# Designing a minibinder against a Chitinophaga receiver domain protein

The target is a response regulator receiver domain-containing protein from Chitinophaga.

Target sequence: MQEGPIWIVTEDREDHELIQEILNELDFKTELVLFTKSEDLLACLDQAKEAPFIIISDANLPGMNGFELREQLLSTPNKKFHSVPFIFWSVTPSEVQVQRAYELKAHGFFIKEATYEEWRDSLLIIIRYWQKSKTPSKKDQPSAPQL

Starting binder sequence: MIVEALLKLFKKASPEEQIYLYKIIKALFEIIREEVREAGGGNEEEEEEVQEFFKTILSALRRILYRNYRERKRREQQ

All structures and mutation effects here are inferred from a computational model, not measured.

## Helices 2 and 3 along the target's 112–115 loop

The first variant is K26V/Y66Q. Binder K26 grazes target V91 and I111, while binder Y66 lies against target L18, A114, T115 and W119 and hydrogen-bonds to the E113 backbone. The result is likely a poorer binder than the starting design, which remains the running best. V26 only brushes target T92, and Q66 retains just L18. Lost nonpolar packing is a plausible cause, though the two mutations cannot be separated.

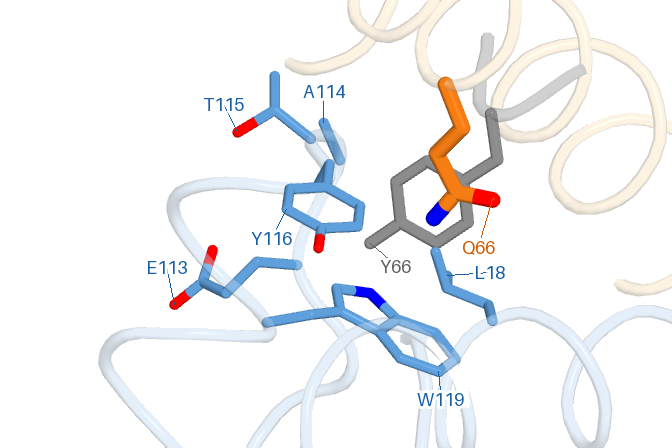
Y66Q near target L18, A114 and W119, with the old side chain gray, the new one orange and target residues blue. Dashes in these pictures mark polar contacts in a single prediction; the description keeps to bonds found in a majority of the models.

K26R/L65I changes the same lysine along with L65, which rests on target A114. Predicted binding goes up, and this becomes the running best. R26 forms a salt bridge with target E113, I65 keeps the A114 contact, and binder Y66 gains a hydrogen bond to the target's T115 backbone. This variant alone cannot show which mutation helps.

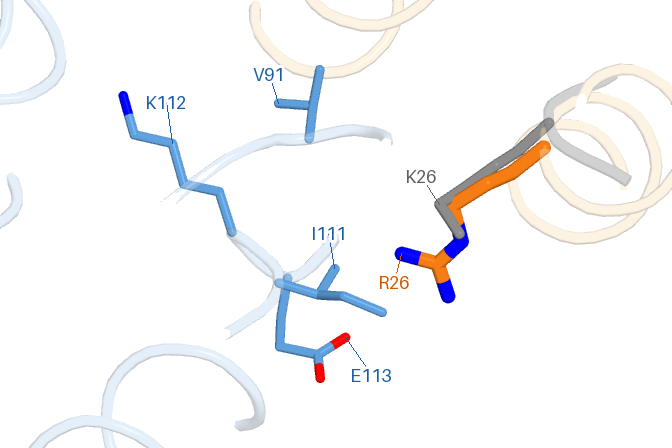
K26R beside target V91, I111, K112 and E113.

R62M/I65T replaces that isoleucine and R62, which pairs with target D15, touches K112 and W119, and hydrogen-bonds to the E113 backbone. Put simply, the binder is predicted to stick far less tightly. M62 meets target A114 and W119, and T65 bonds to the A114 backbone, but the arginine's polar contacts vanish, as do both of binder Y66's bonds to the target backbone. Together, the mutations probably unsettle the hold on this loop.

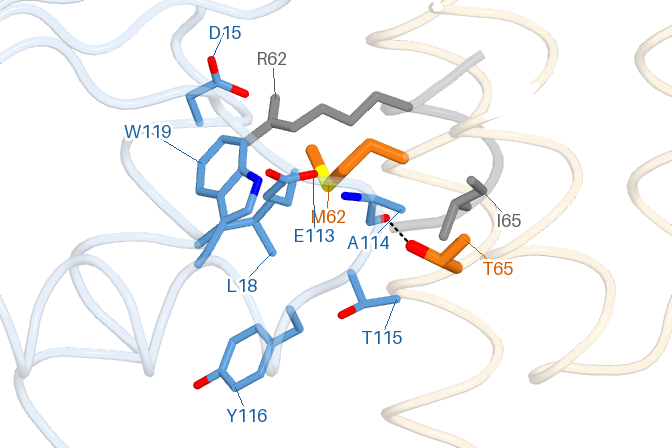
R62M/I65T near target D15, E113, A114 and W119.

Y69D replaces a helix 3 tyrosine that leans on target Y116. In the model, it makes for a worse binder. D69 gives up that contact and sits near target E117, so lost packing and repulsion between like charges may both contribute.

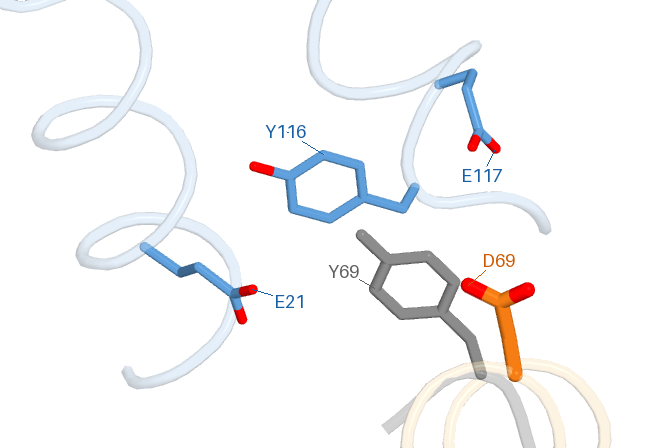
Y69D near target E21, Y116 and E117.

## Around target T92, N60 and E118

F54V shrinks a helix 3 phenylalanine that only skims target T92. The variant is likely on par with the running best and is not kept. V54 settles against T92, while binder R26 and K73 lose salt bridges to target E113 and E21. The aromatic ring appears dispensable.

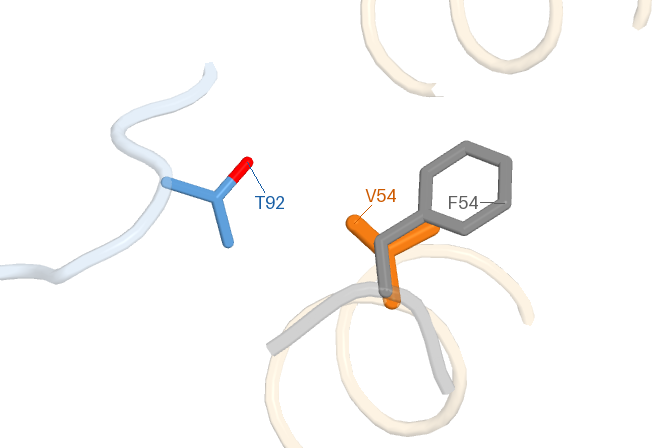
F54V next to target T92.

K23N alters a helix 2 lysine that forms a salt bridge with target E118. Modelled binding goes down. N23 finds no lasting partner, and binder R33 loses its hydrogen bonds to target T92. A short, neutral amide presumably lacks both the reach and the charge to engage E118.

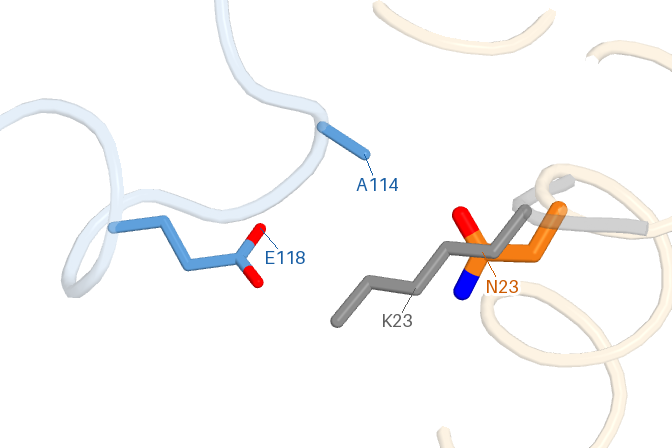
K23N near target A114 and E118.

E48K/E52K reverses two charges in helix 3, where E48 has no stable target contact and E52 hydrogen-bonds to target N60. The binder is expected to stick less tightly. Neither lysine engages the target, and binder R62 loses its bond to the target's E113 backbone. The contacts do not reveal which mutation is responsible.

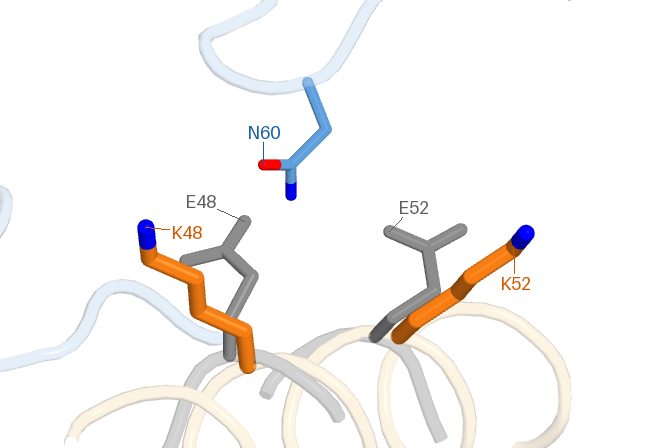
E48K/E52K with target N60.

R26E/F54L changes the arginine paired with target E113 and the phenylalanine beside target T92. The pair makes for an essentially unchanged binder in the prediction and is not carried forward. E26 merely grazes target V91 and I111, and L54 grazes T92. Tolerance of a reversed charge suggests that the E113 salt bridge contributes little, although L54 could be compensating.

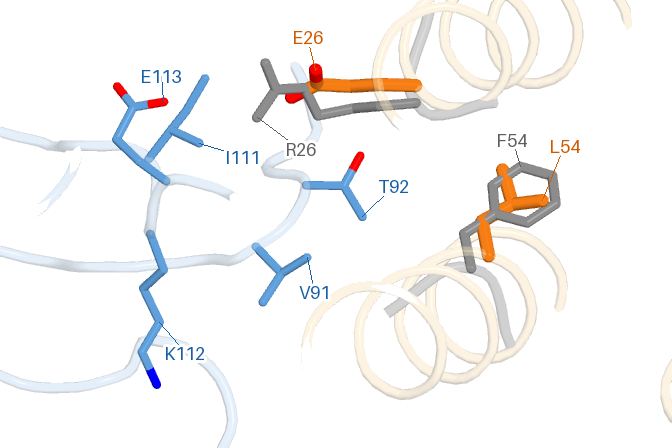
R26E/F54L near target V91, T92, I111 and E113.

Y22R replaces a helix 2 tyrosine lying against target A114. This is likely a poorer binder than the running best. R22 still touches A114, but binder R33 loses its hydrogen bonds to target T92. An aromatic ring may cover the small, nonpolar alanine better than a flexible, charged chain does.

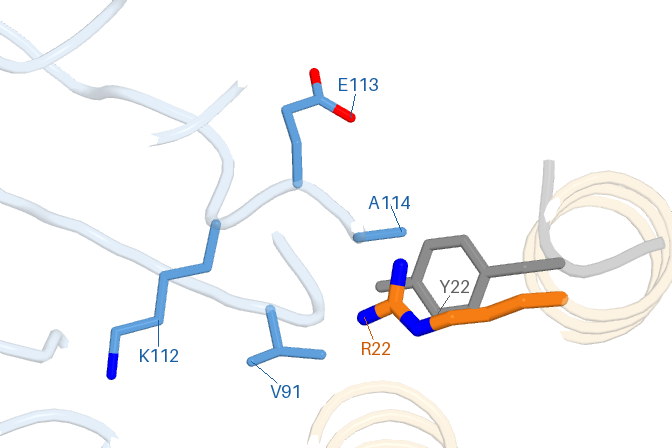
Y22R near target K112, E113 and A114.

## Helix 3 from target Q97 to the acidic patch

Q51A trims a glutamine that hydrogen-bonds to both target Q97 and the T92 backbone. Predicted binding goes down sharply. A51 makes no steady contact, and binder E52, R62 and Y66 lose contacts farther along the helix. The glutamine amide, able to donate and accept hydrogen bonds, probably anchors this end of the interface.

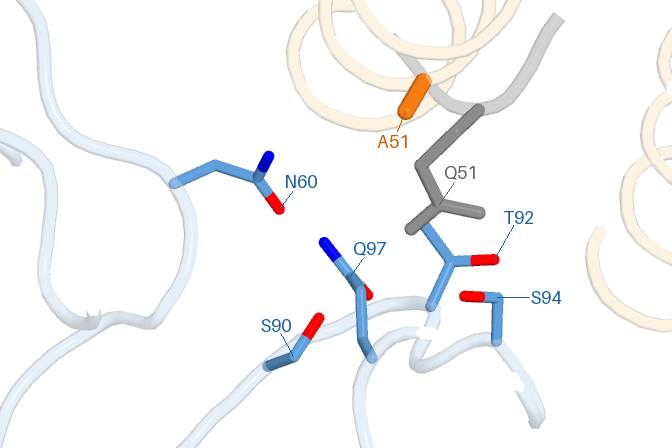
Q51A near target T92, S94 and Q97.

R63Y/R70Y replaces two arginines: R63 pairs with target D12, and R70 pairs with target E17 and E21 while touching L18. Put simply, the modelled binder sticks less tightly. Y63 rests on target E14, and Y70 on target L18 and E21. Neutral rings seem a poor exchange for salt bridges on so acidic a surface, though neither mutation is tested alone.

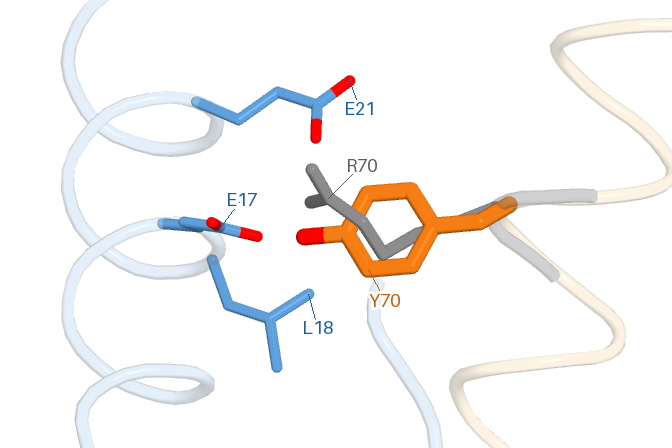
R70Y beside target E17, L18 and E21.

Q51H returns to the glutamine that links target T92 and Q97. It makes for a worse predicted binder, though the drop is smaller than with alanine. H51 keeps a hydrogen bond to Q97 and touches T92 without bonding to its backbone. Histidine thus seems to do only part of the glutamine's job.

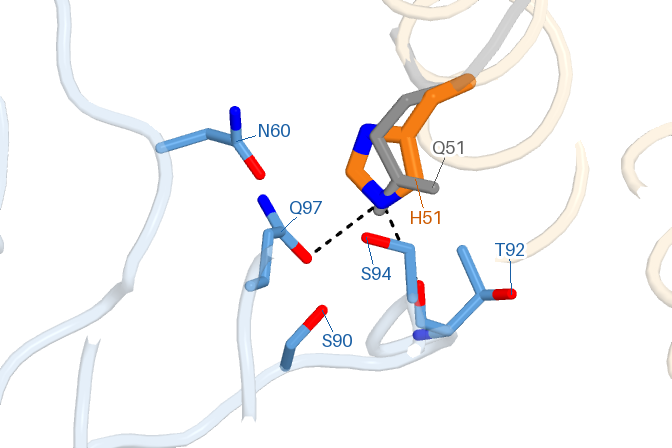
Q51H near target T92, S94 and Q97.

Y69E puts glutamate in place of the tyrosine resting on target Y116. The result is likely a poorer binder than the running best. E69 touches target T115 and Y116 and bonds to the Y116 backbone, but binder Y66 loses contacts with target E113 and A114. Since both acids fare worse, this position probably prefers a ring, disfavors negative charge, or both.

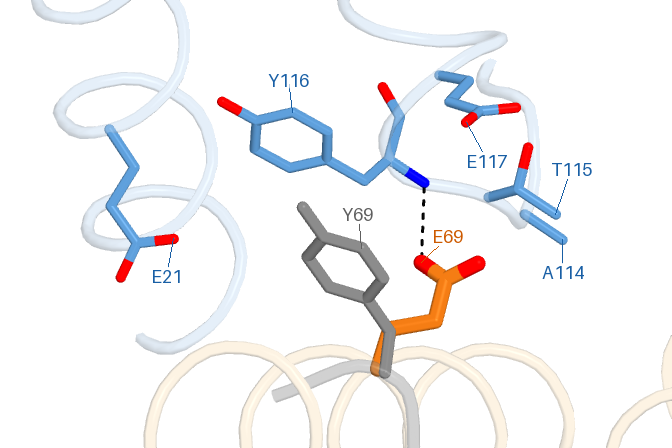
Y69E near target T115, Y116 and E117.

## The surface from target V91 to W119

K55V replaces a lysine that pairs with target E11 and touches N60. Computed binding goes up, and K55V joins the running best. V55 gives up the salt bridge but sits against target N60 and V91. Compact nonpolar packing may be worth more here than an ion pair, which must compete with water and restrain a flexible chain.

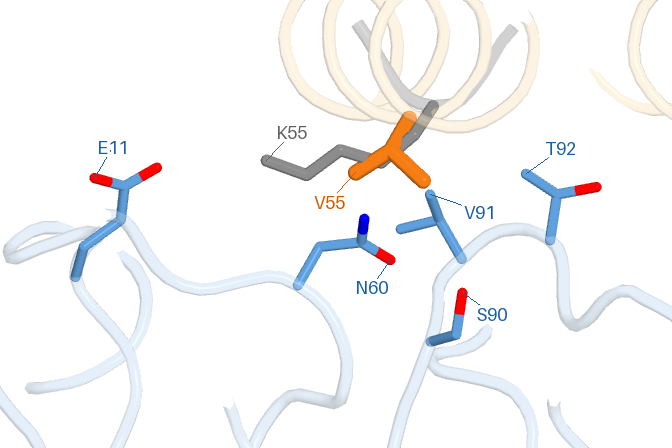
K55V near target E11, N60 and V91.

Y66M changes the tyrosine that now contacts target L18, A114, T115, Y116 and W119 and bonds to the E113 and T115 backbones. The binder is predicted to stick more tightly, and the mutation is kept. M66 loses the hydrogen bonds but retains every packing partner, unlike the earlier glutamine. Nonpolar fit appears to matter most, and flexible methionine may adapt to this site more easily.

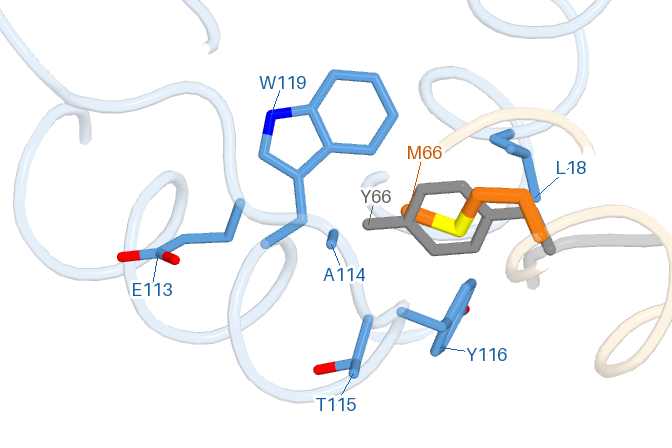
Y66M among target L18, A114, T115, Y116 and W119.

R26K restores the original lysine in place of the arginine paired with target E113. Predicted binding stays put, and the running best keeps R26. K26 loses the salt bridge and only brushes target V91, T92 and I111. The bridge again looks dispensable, which points to L65I as the likelier source of the earlier gain, although it is never tested alone.

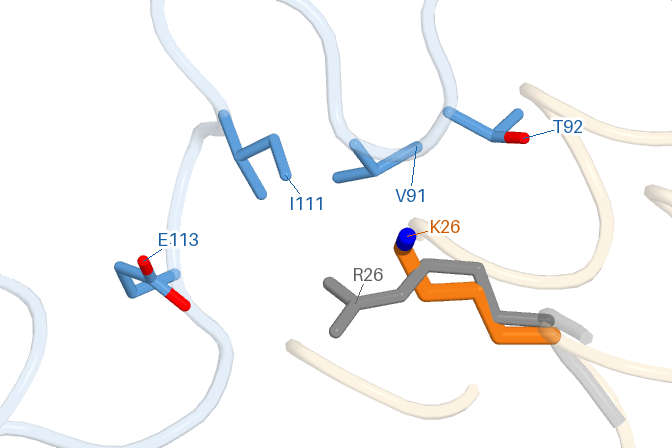
R26K near target V91, T92, I111 and E113.

## The whole interface

The best design overall carries K26R/K55V/L65I/Y66M. It is predicted to bind far better than the starting design, and its interface is modelled with confidence.

Final binder sequence: MIVEALLKLFKKASPEEQIYLYKIIRALFEIIREEVREAGGGNEEEEEEVQEFFVTILSALRRIIMRNYRERKRREQQ

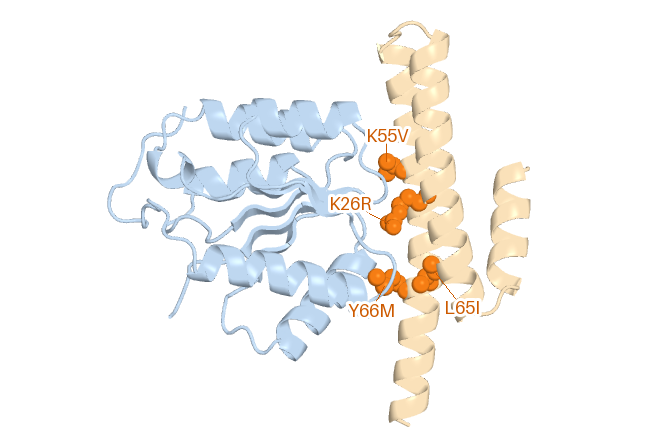
The final complex, with the target pale blue, the binder pale orange and the K26R/K55V/L65I/Y66M side chains as orange spheres.

The predictions favor a binder with nonpolar packing along helix 3: valine at 55 and leucine at 58 against target V91, isoleucine at 65 on target A114, and methionine at 66 against target L18, Y116 and W119. Tyrosines at binder positions 22 and 69 cover target A114 and Y116 and outperform the charged replacements tried.

The favored polar anchor is binder Q51, bonded to target T92 and Q97, with the untested binder R33 also holding T92. Positive side chains suit the target's acids, with binder K23 facing E118, R62 facing D15, R63 facing D12 and R70 facing E17, although the evidence for these arginines comes from paired mutations. Binder positions 26 and 54 appear tolerant.

The predictions argue against replacing Q51, neutralizing those positive residues, placing an acid at 69, or putting lysines at both 48 and 52. With less certainty, they also disfavor small polar side chains at 65 and 66.